# Designing a nanobody against a tetratricopeptide repeat protein

Target, a tetratricopeptide repeat-containing protein from Gammaproteobacteria: MATSKRVLGTEHPNTLANLNNLAGLYQAQGRYGEAEPLYQSILASRERVLGAEHPDTLLSLNNLAGLYYTQDRYSEAEPLFQRALAVSKRVLGDEHPYTIASLSGLAELYRKQEL

Starting nanobody, numbered sequentially along the chain: QVQLVESGGGLVQAGGSLRLSCAASGLTGGFWLVGWFRQAPGKEREFVAAINWRGGTYYADSVKGRFTISRDNSKNTQYLQMNSLKPEDTAVYYCAAIRLFGGSDDSNGLYWGQGTQVTVSS

Predicted starting complex, target first:
């Protein structure tokens, strides 16, 4: 069951989707240390295979940023949300759902830091 | 499974008001932004309004001051109050839910309703 996330199949779309679902399950269980390397691996693979500006890569940025955000690791979350917002605006436009979501995530991160 | 059901569309004269509703189910796990987009014939779908998990609201410039988004947590329903309607507001209005992060995701975290028609006659 515990297949290596770095096996040759880790860059296949189906494998990345399964790893993402597994990372989401770990996160829901509060198993952040197990979710983090999966989200990091998915992001790296999508960057390499699809490119830094692909919508699936942006989803992975937000997932990793969100994992850090829920752990109050704001210094690690902020650059990822900033990148997702900047790329979303440039590639998808100011009014795209991913752009609005990234803006919202970053705004809430700054709100928590101001307290 | 995420399901979004819009209601409240219809025909209204310019200057009139409508209230759209979006009943949502399956918004579990993660952090959600919910909102409205619209698509007029021959145009791309465009943003209208959204409300985030903390109650922060966002509006397109074309609707600021005229439209208000709100949420009733007891009914898992969000509303778009549309006042001072113009013929330019004529479109199919889609409820959207965007999971920013967390949870499992078979649709890359973006879900749409079926749409409700709003027609504003002059």
């Amino acid at each position: 069951m515990a297949t290596s996330k770095r096996v040759l199949g880790t860059e296949h779309p189906n494998t990345l989707a399964n790893l993402n679902n597994l990372a989401g399950l770990y996160q829901a269980q509060g198993r952040y240390g197990e979710a983090e390397p999966l989200y990091q691996s998915i992001l790296a693979s999508r960057e390499r295979v699809l490119g830094a500006e692909h919508p699936d890569t942006l989803l992975s940025l937000n997932n990793l940023a969100g994992l850090y955000y829920t752990q109050d690791r704001y210094s690690e979350a902020e650059p990822l949300f900033q990148r997702a917002l900047a790329v979303s605006k440039r590639v998808l436009g100011d009014e795209h759902p991913y752009t609005i979501a990234s803006l919202s995530g970053l705004a809430e991160l700054y709100r928590k830091q101001e307290l | 499974q995420v399901q979004l059901v819009e209601s409240g569309g219809g025909l209204v004269q310019a200057g009139g008001s409508l209230r759209l509703s979006c009943a949502a189910s399956g918004l579990t796990g993660g952090f959600w932004l919910v909102g409205w987009f619209r698509q007029a014939p021959g145009k791309e779908r465009e943003f209208v309004a959204a409300i985030n998990w903390r109650g922060g609201t966002y509006y397109a410039d074309s609707v600021k001051g005229r439209f208000t988004i709100s949420r009733d947590n007891s009914k898992n329903t969000q509303y778009l109050q549309m006042n001072s309607l113009k013929p330019e507001d004529t479109a199919v209005y889609y409820c959207a839910a965007i999971r920013l992060f967390g949870g499992s995701d078979d649709s890359n975290g973006l879900y749409w309703g079926q749409g409700t028609q709003v027609t504003v006659s002059s």

All structures and outcomes here were computed, not measured, with each effect inferred by comparing predicted interfaces.

## The CDR loops against the target's helices

The first candidate combined Leu33Thr in CDR1 with Gly102Asp in CDR3, and the predicted consequence was weaker binding. Leu33 had packed against the target's Ile100 and Ala101, whereas the shorter, polar threonine only grazed the target's Ser104. Like the glycine before it, Asp102 made only light contact. The binder shifted, and its Asn52 traded hydrogen bonds to the target's Ser104 and Glu108 for one to Tyr69. The starting design remained the parent, the best so far and the base for further changes.

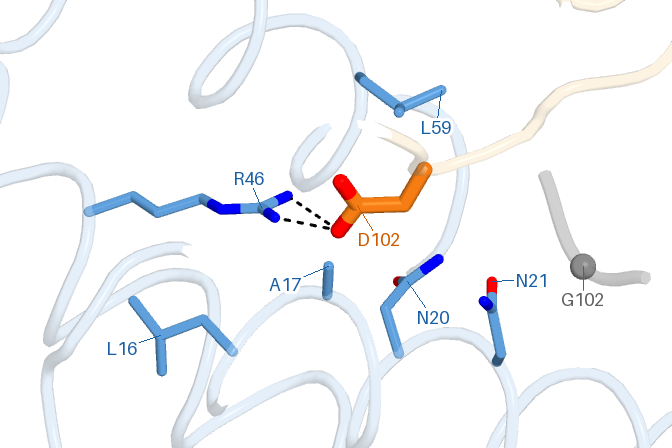
Gly102Asp near the target's Ala17, Asn20, Asn21 and Leu59, with the old binder laid onto the new pose (old side chain gray, new orange, target residues blue). In every panel, a dashed line is a polar contact in that particular model; some don't hold up in repeat predictions, and the text doesn't count them.

Ile98Thr and Phe101Leu, both in CDR3, rendered the binder far less potent in the prediction. Ile98 had rested on the target's Pro97 and Ala101, and Phe101 on its Gly66, Tyr69, Thr70 and Phe81. Both replacements offered less nonpolar surface, a plausible cost, but the model could not place this candidate reliably.

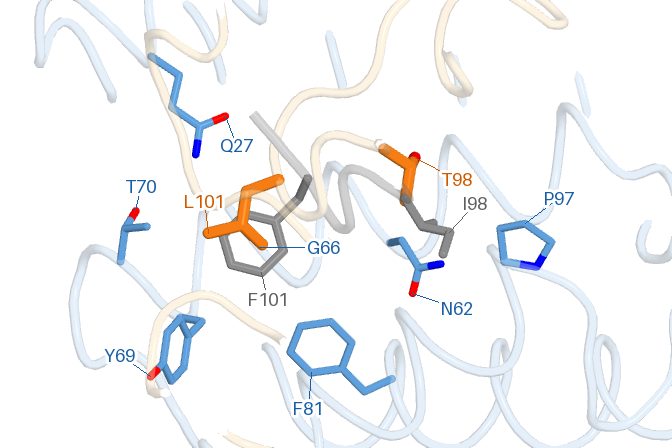
Phe101Leu and Ile98Thr, with the target's Gly66, Tyr69, Thr70, Phe81 and Pro97.

The candidate carrying Trp53Gly in CDR2 and Leu110Ile in CDR3 was expected to bind more weakly than the parent. Ile110 packed on the target's Pro97 and Tyr98, just as leucine had. Gly53, however, had no side chain to replace tryptophan's packing on the target's Glu108, making it the likelier culprit.

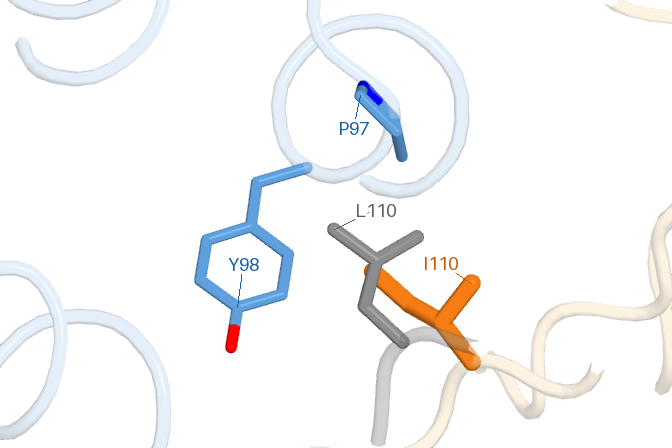
Leu110Ile beside the target's Pro97 and Tyr98.

Ala50Thr in CDR2 together with Ser104Asp in CDR3 was predicted to be unfavorable. Both positions only brushed the target before and after, the first near its Ile100, the second moving from its Asn21 toward Ala17. Yet the binder shifted, losing Phe47's packing on the target's Glu95 and Asn52's hydrogen bond to the target's Ser104. Even lightly contacting positions could apparently influence how the binder sat.

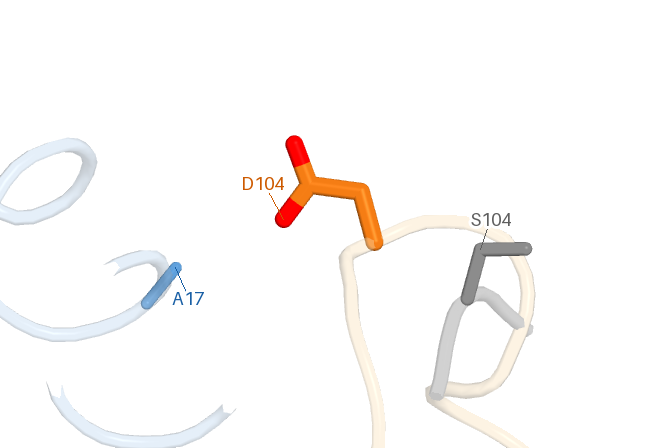
The binder's Ser104Asp near the target's Ala17, with the old binder laid onto the new pose.

Tyr58Asn in CDR2, paired with Phe101Arg, was expected to weaken the complex greatly. No dependable pose emerged. The pair removed two aromatic rings, one lying on the target's Ser104 and one beside its Tyr69 and Phe81, where a charged arginine would probably be a poor match.

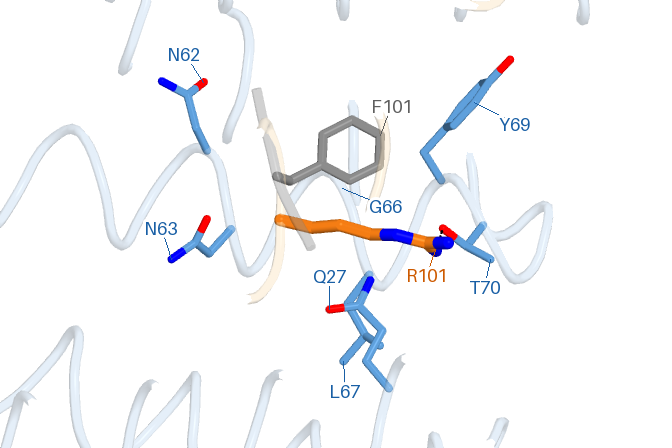
Phe101Arg among the target's Gly66, Tyr69 and Thr70.

Modeling suggested that, with Asn52Tyr in CDR2 and Asn108Ala in CDR3, the binder lost much of its affinity. Asn52 had hydrogen-bonded to the target's Ser104 and Glu108, while Asn108 had bonded to the target's Asp56 and packed on its Leu59. Neither a bulky ring nor a methyl group seemed likely to reproduce those amide interactions, though the new pose was too uncertain to tell.

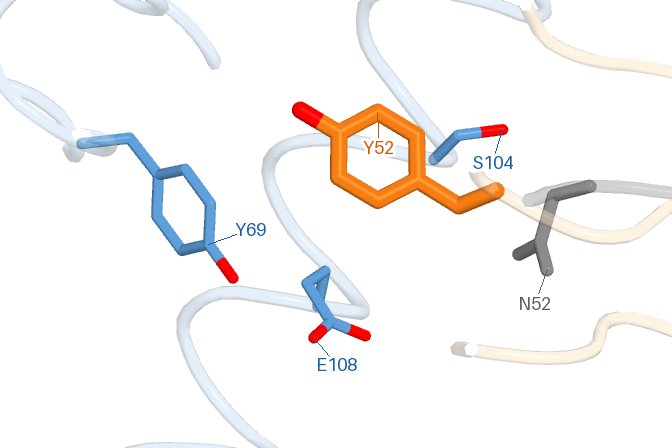
Asn52Tyr with the target's Tyr69, Ser104 and Glu108.

## Aromatic contacts and their neighbors

The predicted consequence of Phe31Val in CDR1 with Tyr58Phe was stronger binding. Val31 gave up phenylalanine's packing on the target's Tyr69 and Thr70, so that contact appeared dispensable. Phe58 kept the ring against the target's Ser104 and also reached its Ala107, a small nonpolar side chain that might suit a ring without a hydroxyl. Neither change was tested alone, and both were carried forward in the new parent.

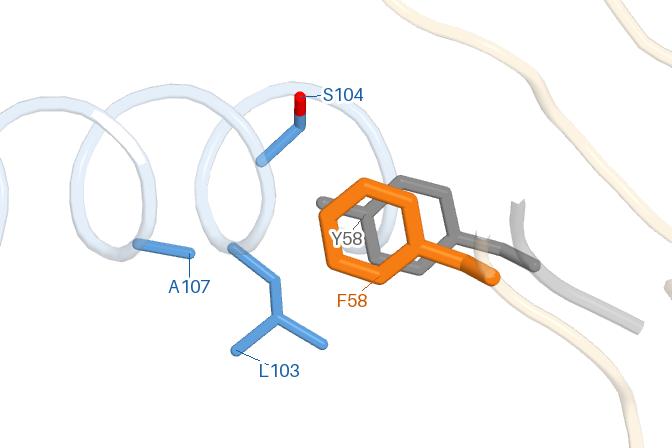
Tyr58Phe beside the target's Leu103, Ser104 and Ala107.

Phe101Ser and Leu110Arg made the modeled binder far less potent. In the new parent, Phe101 packed on the target's Gly66, Tyr69 and Phe81, and Leu110 on its Pro97. A small polar group and a charged one probably suited these surfaces poorly, and no trustworthy placement was found.

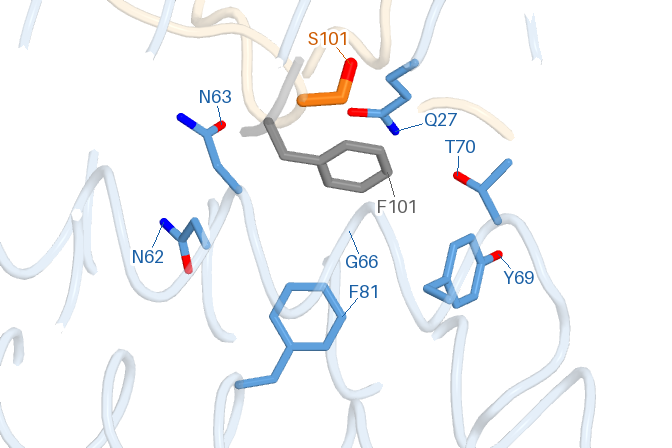
Phe101Ser near the target's Gly66, Tyr69 and Phe81, with the variant laid onto the parent's pose.

The Asn52Pro and Leu110Tyr candidate was predicted to bind much more weakly than the parent. Proline could not supply asparagine's side-chain hydrogen bonds to the target's Ser104 and Glu108, and tyrosine may have been too large for leucine's place on the target's Pro97. Without a reliable pose, both explanations stayed tentative.

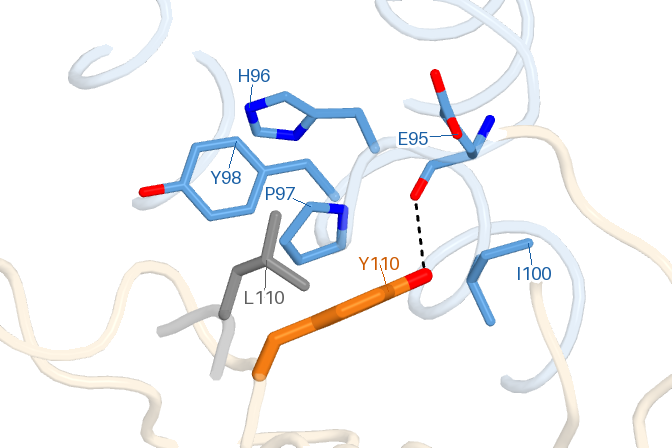
Leu110Tyr near the target's Glu95, Pro97, Tyr98 and Ile100.

## The patch around target Ala101 and the CDR3 contacts

Leu33Phe combined with Asp105Met in CDR3 was computed to be strongly unfavorable. Phe33 packed on the target's Ile100, Ala101 and Ser104, as leucine did in the parent. Asp105 had formed a salt bridge with the target's Arg46, packed on its Asn20 and made a backbone hydrogen bond to its Asn21. Uncharged methionine merely skimmed the two asparagines, suggesting that a polar anchor had been lost.

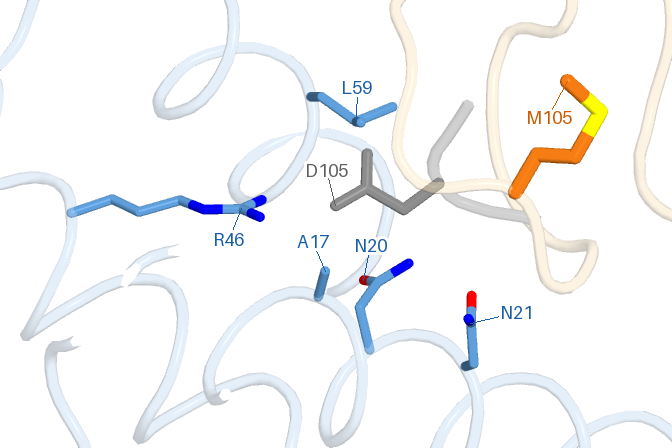
Asp105Met with the target's Asn20, Asn21 and Arg46.

Leu33Gln with Phe101Met was expected to weaken the complex severely. Gln33 exchanged leucine's packing for a hydrogen bond to the target's Ser104. Met101 still touched the target's Gly66 and Tyr69 but no longer its Phe81. The binder's Gly103 gained a backbone bond to the target's Asn20, yet the new polar contacts apparently could not repay the lost packing.

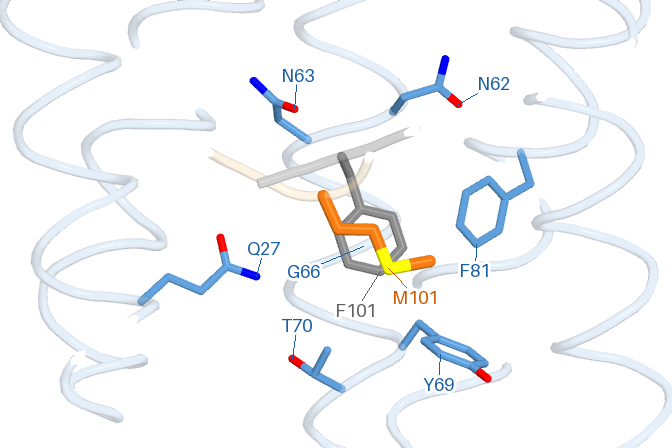
Phe101Met among the target's Gly66, Tyr69 and Phe81.

Modeling indicated a large loss of affinity upon Leu33Phe and Asp105Asn. Phe33 again kept leucine's contacts. Asparagine, nearly aspartate's shape but neutral, lost the salt bridge to the target's Arg46 and only grazed its Asn20 and Asn21. This pointed to a need for negative charge, although both candidates altering Asp105 also carried Phe33, whose bulk could have been responsible.

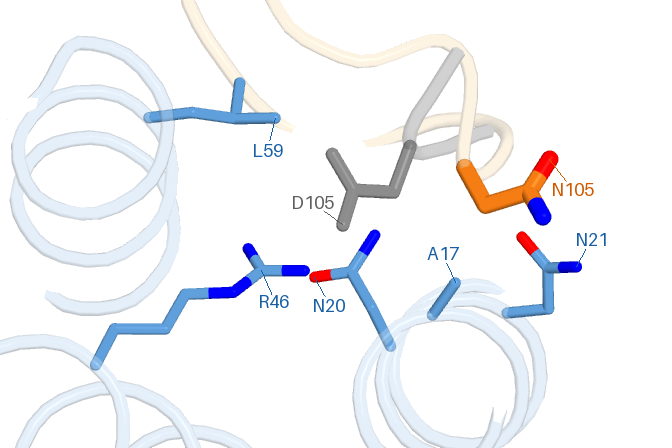
Asp105Asn with the target's Asn20, Asn21 and Arg46.

For Phe101Asp with Leu110Gln, the predicted consequence was much weaker binding. Gln110 still packed on the target's Pro97 and added Tyr98. Asp101 contacted the target's Gln27, Gly66 and Thr70 but left its Tyr69 and Phe81. The binder's unchanged Asp105 also lost its salt bridge to the target's Arg46, so the disturbance seemed to spread along CDR3.

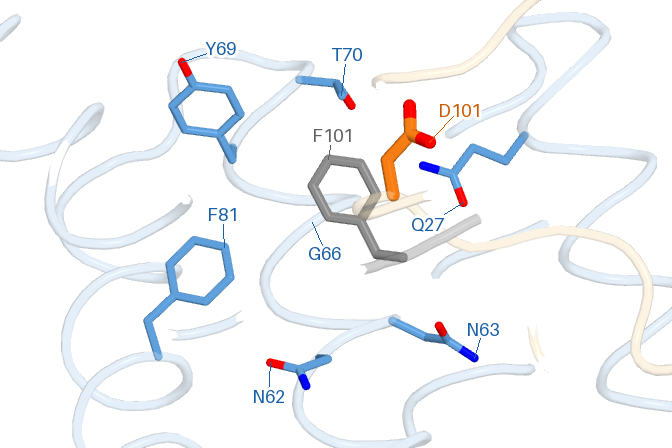
Phe101Asp with the target's Gln27, Gly66, Tyr69, Thr70 and Phe81.

Leu33Met and Asn52Arg left the binder far less potent, according to the model, which found no convincing pose. Both original residues had contacted the target's Ser104. Arginine might have been expected to pair with the target's Glu108, but, like tyrosine and proline, it probably could not reproduce asparagine's compact hydrogen bonding. Methionine's share in the loss was unknown.

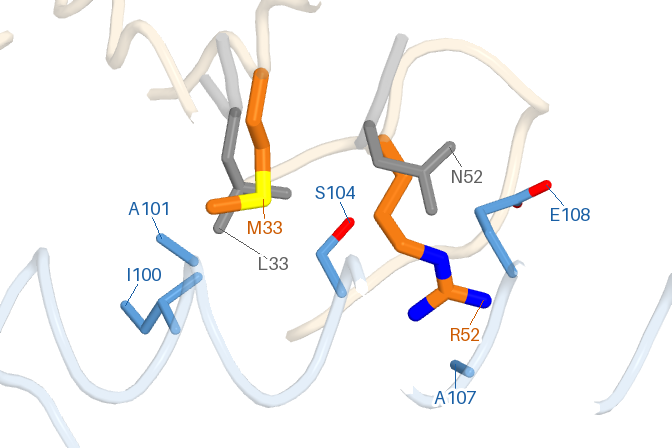
Leu33Met and Asn52Arg near the target's Ile100, Ala101, Ser104 and Glu108.

The candidate with the binder's Leu33Glu and Ser104Gly was expected to bind far more weakly than the parent. Gly104 stayed in faint contact with the target's Asn20 and Asn21, and neighboring Gly103 gained a backbone bond to its Tyr39. Glu33, like glutamine earlier, hydrogen-bonded to the target's Ser104 but abandoned its Ile100 and Ala101. Placing a charge beside that nonpolar patch was probably costly.

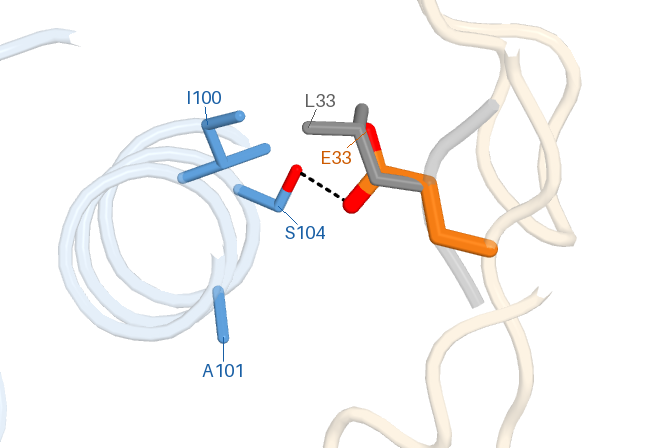
Leu33Glu beside the target's Ile100, Ala101 and Ser104.

Gly56Leu in CDR2 with Leu100Asn in CDR3 was predicted to be favorable. Leu100 had packed on the target's Asn62 and Ala101. Asn100 kept the Ala101 packing and added hydrogen bonds to that residue's backbone and to the target's Ser104, perhaps succeeding because it gained polar partners while staying in close contact. Leu56 only brushed the target's Ala107, Glu108 and Arg111, but nearby Arg54 gained a salt bridge to that Glu108 and a backbone bond to Arg111. The credit could not be divided, and both changes were kept.

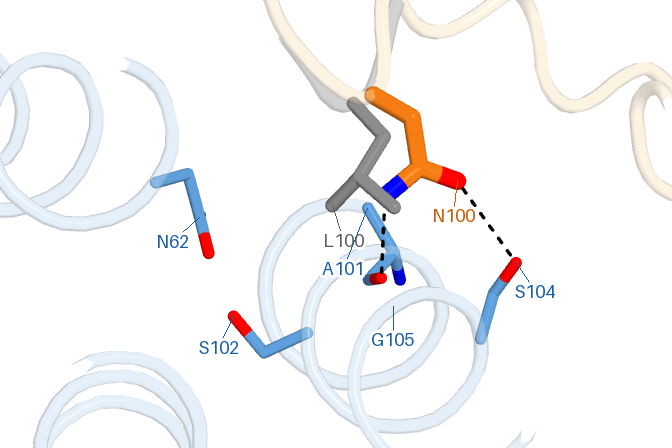
Leu100Asn with the target's Asn62, Ala101 and Ser104.

## The whole interface

The best design carried Phe31Val, Gly56Leu, Tyr58Phe and Leu100Asn. It was predicted to bind far better than the starting nanobody, in a confidently modeled pose.

Final sequence: QVQLVESGGGLVQAGGSLRLSCAASGLTGGVWLVGWFRQAPGKEREFVAAINWRGLTFYADSVKGRFTISRDNSKNTQYLQMNSLKPEDTAVYYCAAIRNFGGSDDSNGLYWGQGTQVTVSS

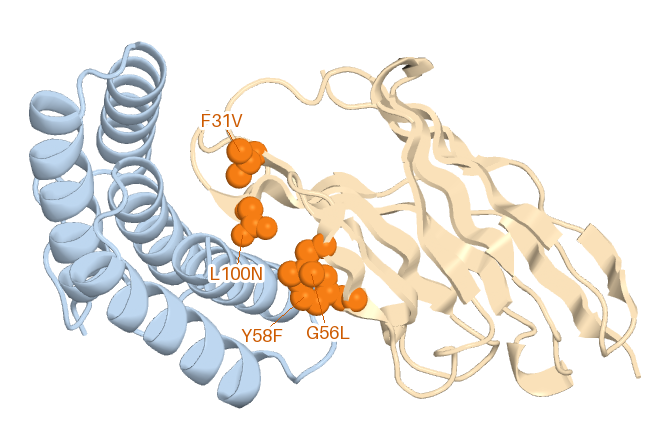
The final complex, with the target pale blue, the binder pale orange and the side chains that differ from the start as orange spheres.

Because changes always came in pairs, the preferences at single positions remain inferences. The predictions favored nonpolar packing along the target's Pro97 to Ala107 stretch: the binder's Leu33 on Ile100 and Ala101, its Phe58 on Leu103, Ser104 and Ala107, and its Ile98 and Leu110 on Pro97, supported by framework Phe37, Phe47 and Trp112. They also favored aromatic rings at binder position 101, against the target's Gly66, Tyr69 and Phe81, and at position 53, against its Tyr69 and Glu108.

The favored polar contacts were specific. Compact amides at binder positions 52 and 100 shared the target's Ser104, the binder's Arg54 paired with the target's Glu108, and its Asp105 paired with the target's Arg46. The binder's Asn108 lay against the target's Leu59.

The predictions argued against replacing the binder's Leu33, Asn52 or Phe101, neutralizing its Asp105, or trading nonpolar packing for an isolated hydrogen bond.